Reshaping a nanobody against a cupin domain

A lone arginine stands out in the target site considered here, a patch otherwise rich in acidic residues and phenylalanines. The target is a cupin type-2 domain-containing protein from the Terrabacteria group, possibly just one domain of it, and the binder is a nanobody (VHH). Nothing here is measured: every structure and every effect on binding is computed.

Target sequence: MILNSEAIKPFDFDGLSIRDFTATLNTSSSLAHIRVLPHTSHRRAWSKESDKYYYVISGQLQFVLDAVEYTLKAGDVCIVSQGHKFSYANTTETPVDLLLIHTPKFNIDAEIFDE

Starting nanobody: QVQLVESGGGLVQPGGSLRLSCAASGSISDDIVNGWYRQAPGKQRELVAHIIGQGYTKYADSVKGRFTISRDNAKNTVYLQMNSLKPEDTAVYYCNEAPSSSYARILRGDVGGSSWGQGTQVTVSS

Structure prediction before any mutation:
């Protein structure tokens, strides 16, 4: 199966632009592209069910995992294991593009967000 | 401000089905979170279901497996298919919408800034 990225319209989720290639598919894992605009952040969250694999396609992202801050750049990966708390922010003046994988597949009922 | 109008409520026997519709005056898109809430007499309004983005759905535990939320963006309409209805489903059902950028707050129960319909009565009785 081939999916054309232009056939998948991104949507806004809490200020993030998300294109989920697997949203309508019965797959064991999810794969999405996220664009993080300058000065945009993801609030602290975790998954009850899934490991998350964040691959930085381009740009620089401040990533907090288990209360420890990291600077990720293009080619870097953050693996957020099930139940581990994370947040991130684009503190730069250029967009950050991420690839995000969930395994098992993303389930919004399993996503927990902090204040 | 978006106007929302619910329809499809009525009287139904236990075990029966109803389909609620919510017509929006504005455009519905993947950047909108749509929801159904209900309020029984003397109780607080409670979440029934949300739909967001490319079809991500969340349900209250009391309705999982019996109710299905859907939307048709081209028709600006949100639906709630209610099957296997029980007397405890008796309530006024309200639809709402809010920007998807607010969804994390909405998940915590903060529905401020939402647009609401006027409600439609669902009564499940012998």
């Amino acid at each position: 199966m081939i999916l054309n990225s232009e056939a998948i319209k991104p949507f806004d989720f809490d200020g993030l632009s998300i294109r989920d290639f697997t949203a309508t598919l019965n797959t064991s894992s999810s794969l999405a592209h996220i664009r993080v605009l300058p000065h945009t952040s993801h609030r602290r969250a975790w998954s009850k069910e899934s490991d998350k694999y964040y691959y930085v396609i381009s740009g620089q992202l401040q990533f907090v995992l288990d209360a420890v801050e990291y600077t990720l750049k293009a080619g870097d990966v953050c693996i957020v294991s099930q139940g581990h708390k994370f947040s991130y922010a684009n503190t730069t003046e250029t967009p950050v593009d991420l690839l995000l994988i969930h395994t098992p597949k993303f389930n919004i009922d399993a996503e927990i967000f902090d204040e | 401000q978006v106007q929302l109008v619910e329809s499809g409520g009525g009287l139904v026997q236990p075990g029966g089905s109803l389909r609620l519709s919510c017509a929006a005056s504005g455009s519905i898109s993947d950047d909108i979170v749509n929801g159904w809430y209900r309020q029984a007499p003397g109780k607080q309004r409670e979440l029934v279901a949300h739909i967001i983005g490319q079809g991500y759905t969340k349900y209250a535990d009391s309705v999982k497996g019996r109710f299905t939320i859907s939307r048709d963006n081209a028709k600006n309409t949100v639906y709630l298919q209610m099957n296997s209805l029980k007397p405890e489903d008796t309530a006024v059902y309200y639809c709402n919408e809010a920007p998807s950028s607010s969804y994390a707050r909405i998940l915590r129960g903060d529905v401020g800034g939402s647009s609401w319909g006027q409600g439609t009565q669902v009564t499940v009785s012998s």

Residues are numbered sequentially along each chain, not by an antibody scheme. Each design is made from, and compared with, the best one so far, called the parent. All mutations are in the nanobody.

The starting design has no reliable placement on the target, so Arg108 in CDR3 has no contacts to report. Suppose someone claims that Arg108 to Asn makes a better binder: should we agree? Yes, it is predicted to bind better, and it becomes the parent. The nanobody now settles with Asn108 against the target's Glu115. The target's Arg43 is nearby, so removing a positive charge may relieve repulsion.

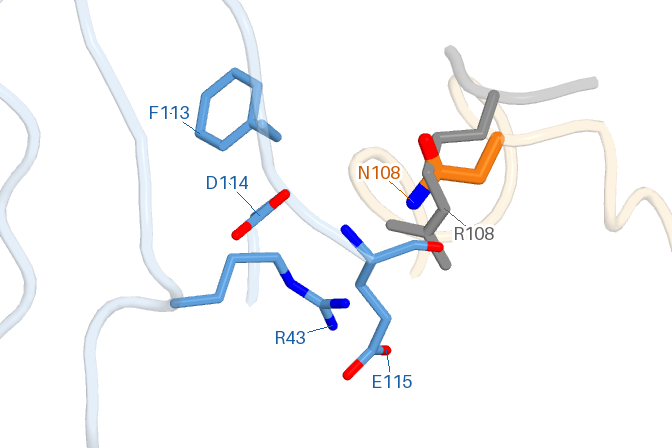
Arg108 to Asn near the target's Arg43, Phe113, Asp114 and Glu115, with the old side chain gray, the new one orange and target residues blue. Each close-up shows one of several predicted models, with close polar atoms joined by dashes; some don't hold up in repeat predictions, and the text doesn't count them.

Tyr56 in CDR2 lies against the target's Phe11, Asp20, Phe106 and Ile108 and hydrogen-bonds to Asp20. Is Tyr56 to Thr a gain or a loss for binding? Seemingly a large predicted loss, so Tyr56 stays. The model can no longer place the nanobody with confidence. Threonine keeps a hydroxyl, but is probably too short to cover the hydrophobic patch or reach Asp20.

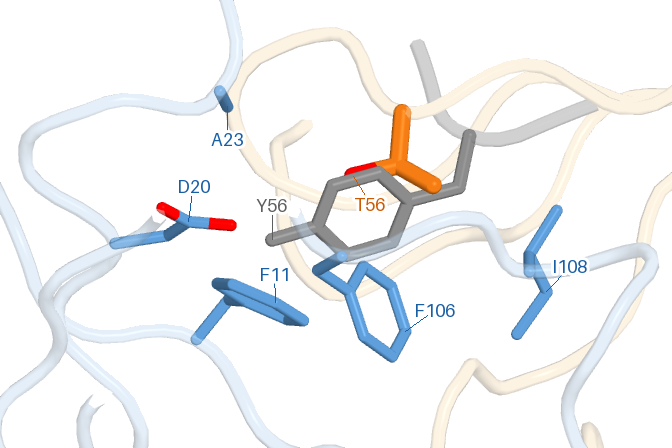
Tyr56 to Thr beside the target's Phe11, Asp20, Phe106 and Ile108.

Asp31 in CDR1 hydrogen-bonds to the backbone of the target's Asp12. Does Asp31 to Leu give a weaker or stronger partner? Weaker, the prediction suggests, and the mutation is dropped. No dependable binding position emerges. A leucine side chain cannot make that hydrogen bond, which may help hold the loop against the target's strand.

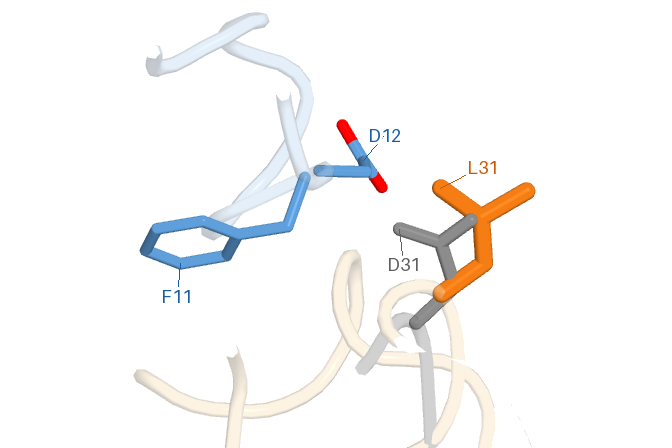
Asp31 to Leu beside the target's Phe11 and Asp12.

Tyr59 in CDR2 only grazes the target's Asp109. Would you agree that Tyr59 to Asp improves binding? The prediction does not: it is about equal, and the parent stands. Asp59 grazes the same residue, while Tyr56 picks up the target's Ala23. This side chain probably sits too far out for its ring or charge to matter much.

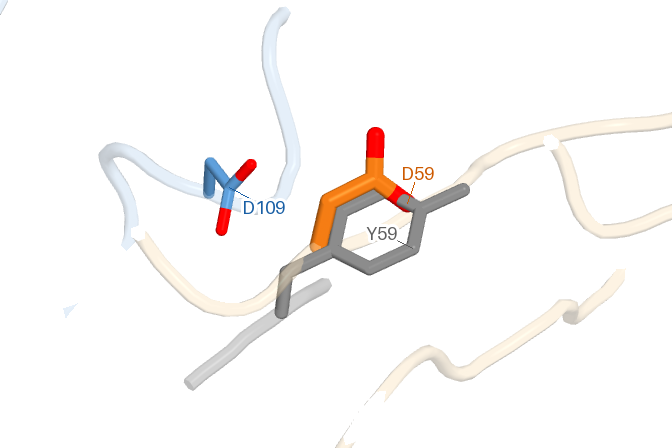
Tyr59 to Asp near the target's Asp109.

Tyr56, with its hydrogen bond to the target's Asp20, also rests on Phe11, Phe106 and Ile108. In your view, is Tyr56 to Arg a gain or a loss? A large loss in modelled binding, so it is set aside. The complex has no trustworthy arrangement. Arginine could in principle pair with Asp20, but a flexible, charged chain is likely a poor substitute for a ring among hydrophobic neighbours.

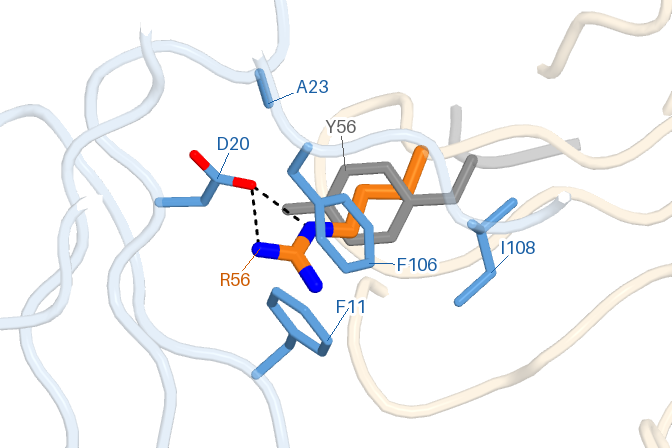
Tyr56 to Arg beside the target's Phe11, Asp20, Phe106 and Ile108.

Ala104 in CDR3 sits against the target's Asp14 and Arg43. Is the Ala104 to Thr design a weaker or stronger partner? Stronger by prediction, and it is the new parent. Thr104 keeps those contacts, hydrogen-bonds to both residues and reaches the target's Phe113. A hydroxyl paired with a methyl seems well suited to a spot where charged groups meet an aromatic ring.

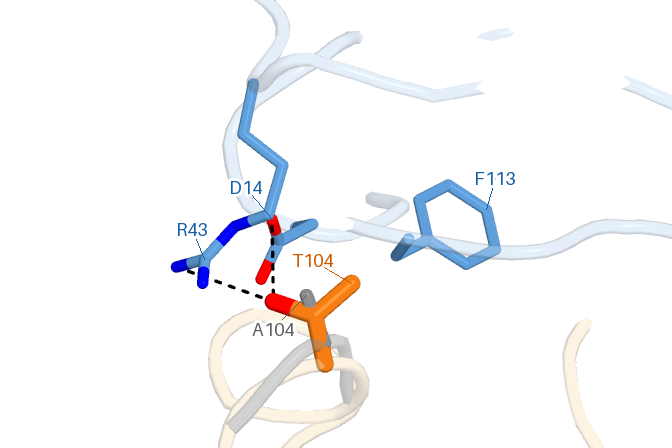
Ala104 to Thr among the target's Asp14, Arg43 and Phe113.

Lys58 in CDR2 forms a salt bridge with the target's Asp109, and Asn108 touches the target's Glu115. Lys58 to Arg with Asn108 to Phe makes a better binder: agree or disagree? Agree, it is predicted to bind far better, and both mutations are carried forward. Arg58 stays against Asp109 but trades the salt bridge for hydrogen bonds to the target backbone at Ile108 and Glu111. Phe108 spreads over the target's Arg43, Phe113, Asp114 and Glu115. Tyr103 and Thr104 gain backbone hydrogen bonds to the target's Asp14, while Leu107 leaves Phe113. Arginine's forked tip and the broad ring could each help, and this design cannot divide the credit.

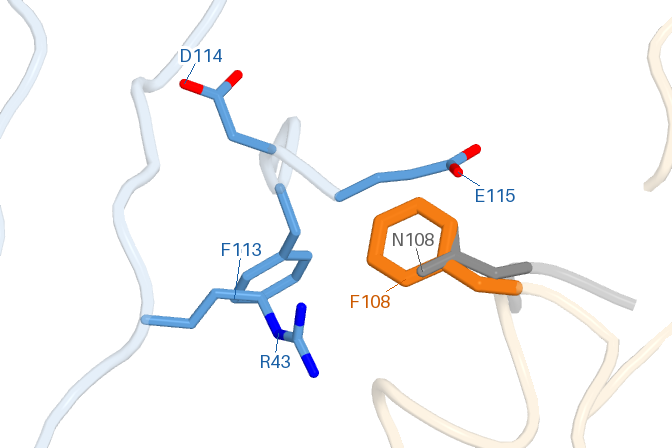
Asn108 to Phe against the target's Arg43, Phe113, Asp114 and Glu115.

Tyr103 in CDR3 leans on the target's Phe13 and Ile108, and its backbone bonds to Asp14. Would you call Tyr103 to Gly a gain or a loss? Seemingly a large predicted loss, and the parent is unchanged. Gly103 keeps the backbone bond but has no side chain to bury. Arg58 also gives up its bonds to the target backbone, returning to a salt bridge with Asp109. The ring probably both fills a hydrophobic gap and steadies its surroundings.

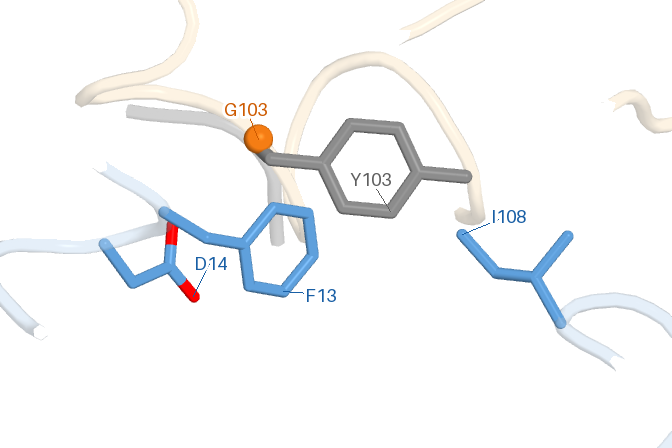
Tyr103 to Gly beside the target's Phe13, Asp14 and Ile108.

Thr104 hydrogen-bonds to the target's Asp14 and Arg43 and nestles against them and Phe113. Is Thr104 to Ser weaker or stronger? Weaker, it appears from the model, so threonine remains. Ser104 preserves the hydrogen bonds but loses the close fit with Asp14 and Phe113, although Leu107 now touches the latter. Threonine's methyl thus seems to contribute something a hydroxyl alone cannot.

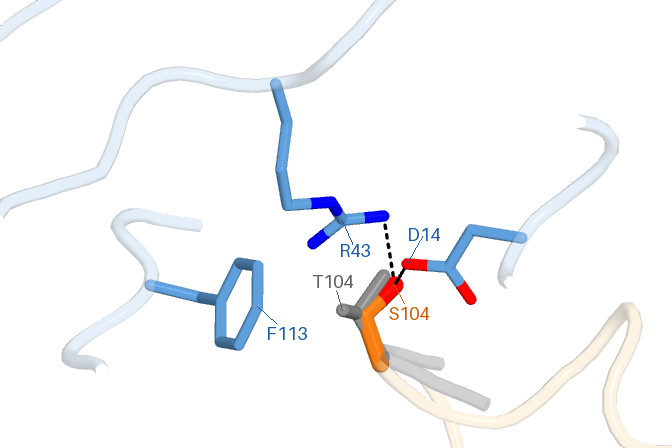
Thr104 to Ser among the target's Asp14, Arg43 and Phe113.

Ile52 in CDR2 touches the target's Phe13, while Ser100 in CDR3 hydrogen-bonds to the target backbone at Asp12 and pairs backbone to backbone with Asp14. Should we accept that Ile52 to Leu with Ser100 to Arg binds better? No, it is predicted to bind far worse, and neither is kept. The nanobody finds no convincing placement. Arginine may be too bulky so near the target backbone, or leucine may fit Phe13 poorly; the two effects cannot be separated.

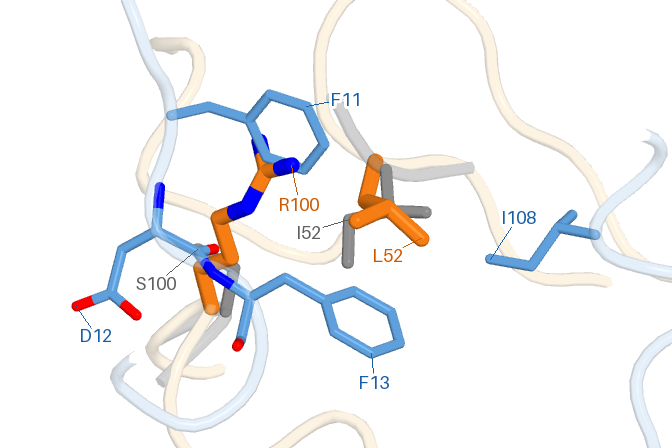
Ser100 to Arg and Ile52 to Leu, laid onto the parent's pose, near the target's Phe11, Asp12, Phe13 and Ile108.

Gly53 in CDR2 brushes the target's Phe11, and Ser101 in CDR3 brushes the target's Asp12, Asp14 and Gly15. Is Gly53 to Ser with Ser101 to Thr a gain or a loss? A large loss in computed binding, and both are discarded. Ser53 has no lasting target contact, Thr101 presses on Asp12, and Asp30 gains a salt bridge to the target's Lys9. The contacts do not explain so large a drop, nor show which mutation causes it.

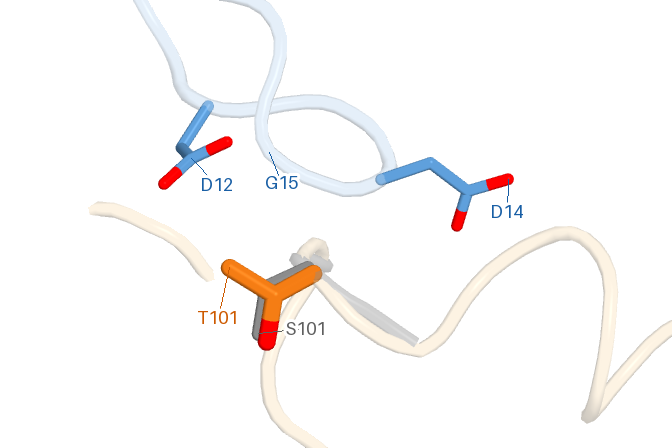
Ser101 to Thr near the target's Asp12, Asp14 and Gly15.

Phe108 covers the target's Arg43, Phe113, Asp114 and Glu115. Does Phe108 to Arg make a weaker or stronger partner? Weaker, according to the prediction, so the ring stays. Arg108 retains only the contact with Glu115 and brings its positive charge close to Arg43. Lost coverage and repulsion probably outweigh any attraction to the nearby acids.

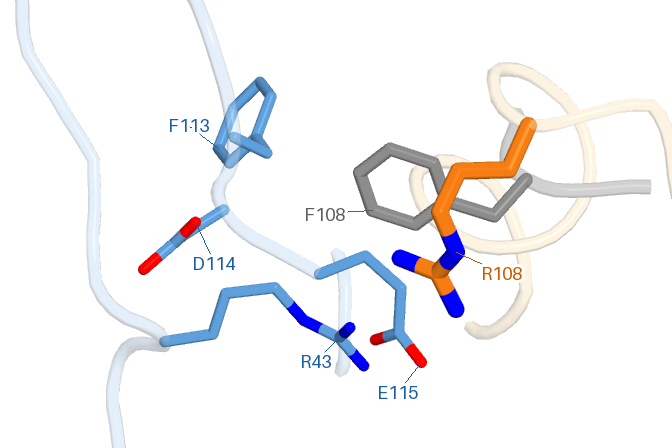
Phe108 to Arg near the target's Arg43, Phe113, Asp114 and Glu115.

Gln54 in CDR2 rests on the target's Ala23. Would you agree that Gln54 to Pro is a better binder? The prediction agrees, and this design becomes the parent. Pro54 touches the target's Phe11 as well as Ala23, while Tyr56 eases away from Ala23 and Asp20 but keeps its hydrogen bond. Proline's compact, nonpolar ring likely suits this surface and may also stiffen the loop.

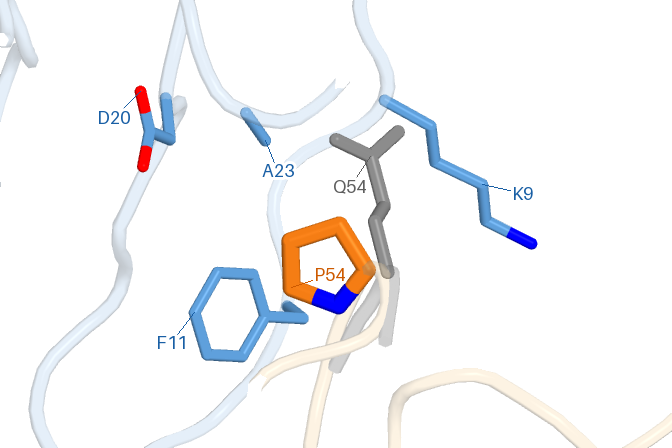
Gln54 to Pro near the target's Lys9, Phe11, Asp20 and Ala23.

Asp30 in CDR1 makes only glancing contact with the target's Phe11. Do you expect a gain or a loss from Asp30 to Ile? Seemingly neither; it is a predicted wash, and Asp30 is retained. Ile30 lies against the target's Lys9 and Phe11, and Tyr56 closes in on Asp20 again. Added contact at the rim may simply offset the loss of an acid near Lys9.

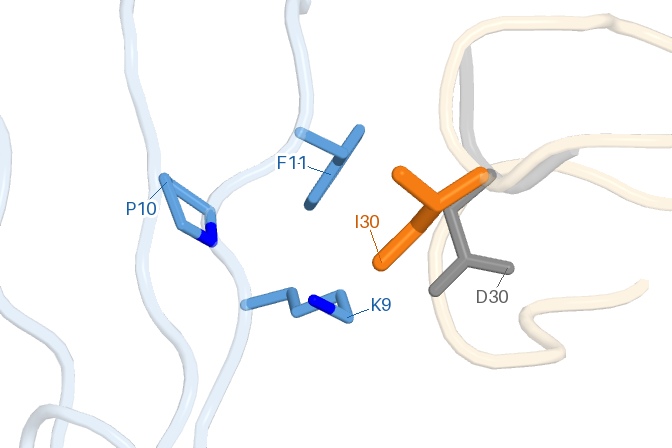
Asp30 to Ile near the target's Lys9, Pro10 and Phe11.

Pro54 fits against the target's Phe11 and Ala23. Is the Pro54 to Ser design weaker or stronger? Weaker, as modelled, so proline stays. Ser54 only skims the target's Phe11, Ala23 and Thr24. Like glutamine, serine is polar and leaves the backbone freer, which supports the idea that nonpolar fit or rigidity matters here.

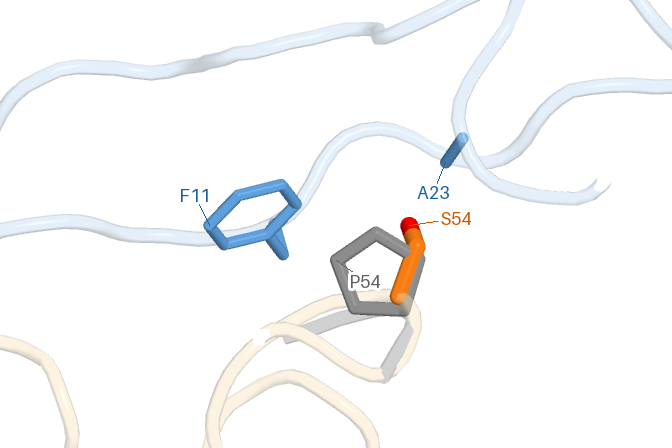
Pro54 to Ser beside the target's Phe11 and Ala23.

Tyr56 contacts the target's Phe11, Phe106 and Ile108 and bonds to Asp20, while Ser101 lightly touches the target's Asp12, Asp14 and Gly15. Tyr56 to His with Ser101 to Pro binds better: agree or disagree? Disagree; it is predicted to bind far worse, and the parent holds. His56 keeps Asp20, Phe106 and Ile108 but loses Phe11. Pro101 makes only faint contact, and neighbouring Ser100 loses its backbone pairing with Asp14. The smaller ring, a distorted CDR3 or both could be responsible.

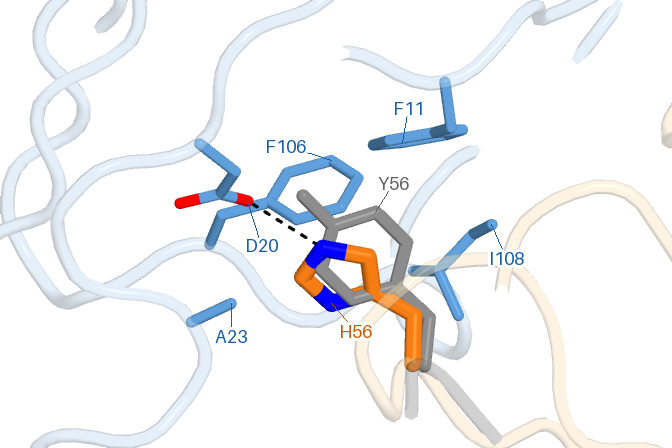
Tyr56 to His beside the target's Phe11, Asp20, Phe106 and Ile108.

Phe108 lies across the target's Arg43, Phe113, Asp114 and Glu115. Would you judge Phe108 to Gln a gain or a loss? Seemingly a loss in predicted binding, and it is not adopted. Gln108 touches Glu115 and hydrogen-bonds to the backbone of Asp114, but leaves Arg43 and Phe113. Tyr59 also loses a backbone bond to the target's Asp109. Since glutamine is neutral, the ring's coverage seems to matter beyond merely avoiding a positive charge.

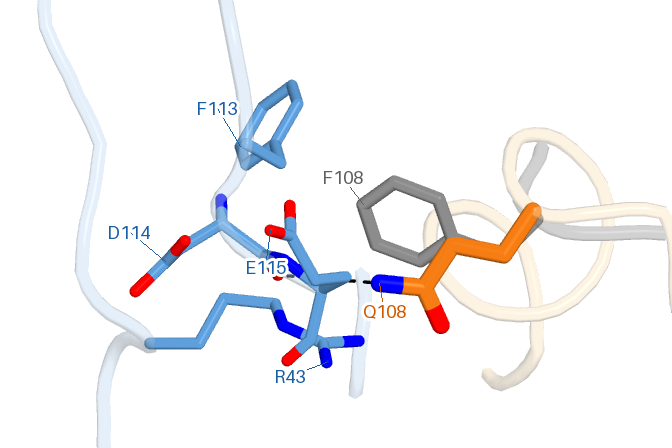
Phe108 to Gln near the target's Arg43, Phe113, Asp114 and Glu115.

Gly53 just reaches the target's Phe11. Does Gly53 to Ala give a weaker or stronger partner? Weaker, the model suggests, so glycine is kept. Ala53 does sit against Phe11, but Pro54 loses Phe11 and Ala23, Tyr103 loses the target's Ile108, and Asp31 comes close to the like-charged target Asp12. Even with a new salt bridge from Asp30 to the target's Lys9, one added methyl appears to push more useful contacts apart.

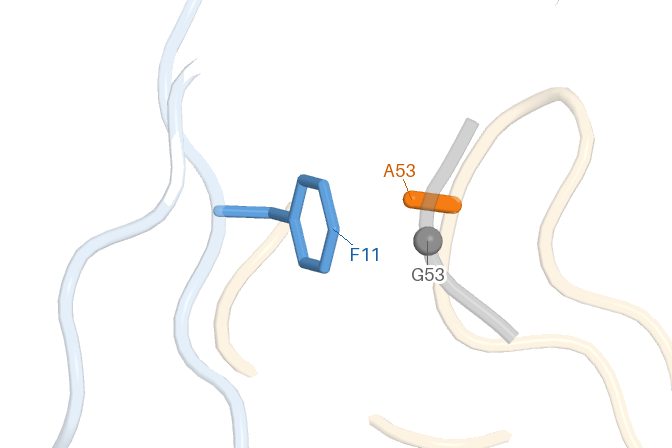
Gly53 to Ala beside the target's Phe11.

Which design is best overall? It is the one that introduces Pro54 and also carries Arg58, Thr104 and Phe108. It is predicted to bind far better than the start, with a confidently modelled interface.

Final nanobody: QVQLVESGGGLVQPGGSLRLSCAASGSISDDIVNGWYRQAPGKQRELVAHIIGPGYTRYADSVKGRFTISRDNAKNTVYLQMNSLKPEDTAVYYCNEAPSSSYTRILFGDVGGSSWGQGTQVTVSS

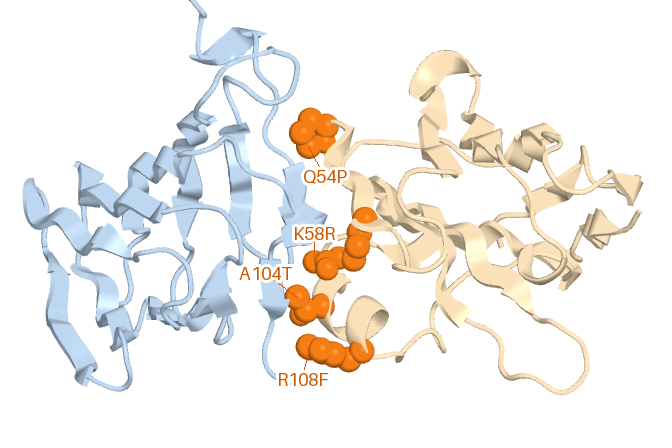
The whole final complex, with the target pale blue, the nanobody pale orange and side chains that differ from the start as orange spheres.

So what does this target want from a binder? The predictions favor aromatic cover for its hydrophobic surface: Tyr56 over the target's Phe11, Phe106 and Ile108, with a hydrogen bond to Asp20, and Tyr103 on the target's Phe13 and Ile108. The nanobody's Ile52 and Pro54 add compact nonpolar contacts alongside. Around the target's Arg43 and Phe113, they favor a broad, uncharged ring at binder position 108 and both the hydroxyl and methyl of threonine at 104.

The modelled interface also relies on the target's backbone. The nanobody's Asp31, Ser100, Tyr103 and Thr104 bond to the stretch from Asp12 to Asp14. Arg58 bonds to the target backbone at Ile108 and Glu111, though it is never tested alone, and Tyr59 and framework Lys64 engage the target's Asp109.

The predictions argue against removing the rings at binder positions 56, 103 and 108, placing positive charge beside the target's Arg43, putting leucine at 31 or adding a side chain at 53. Changes at 52, 100 and 101 fare badly, but only in paired mutations, so their individual costs remain uncertain. The substitutions tried at 30 and 59 make little predicted difference.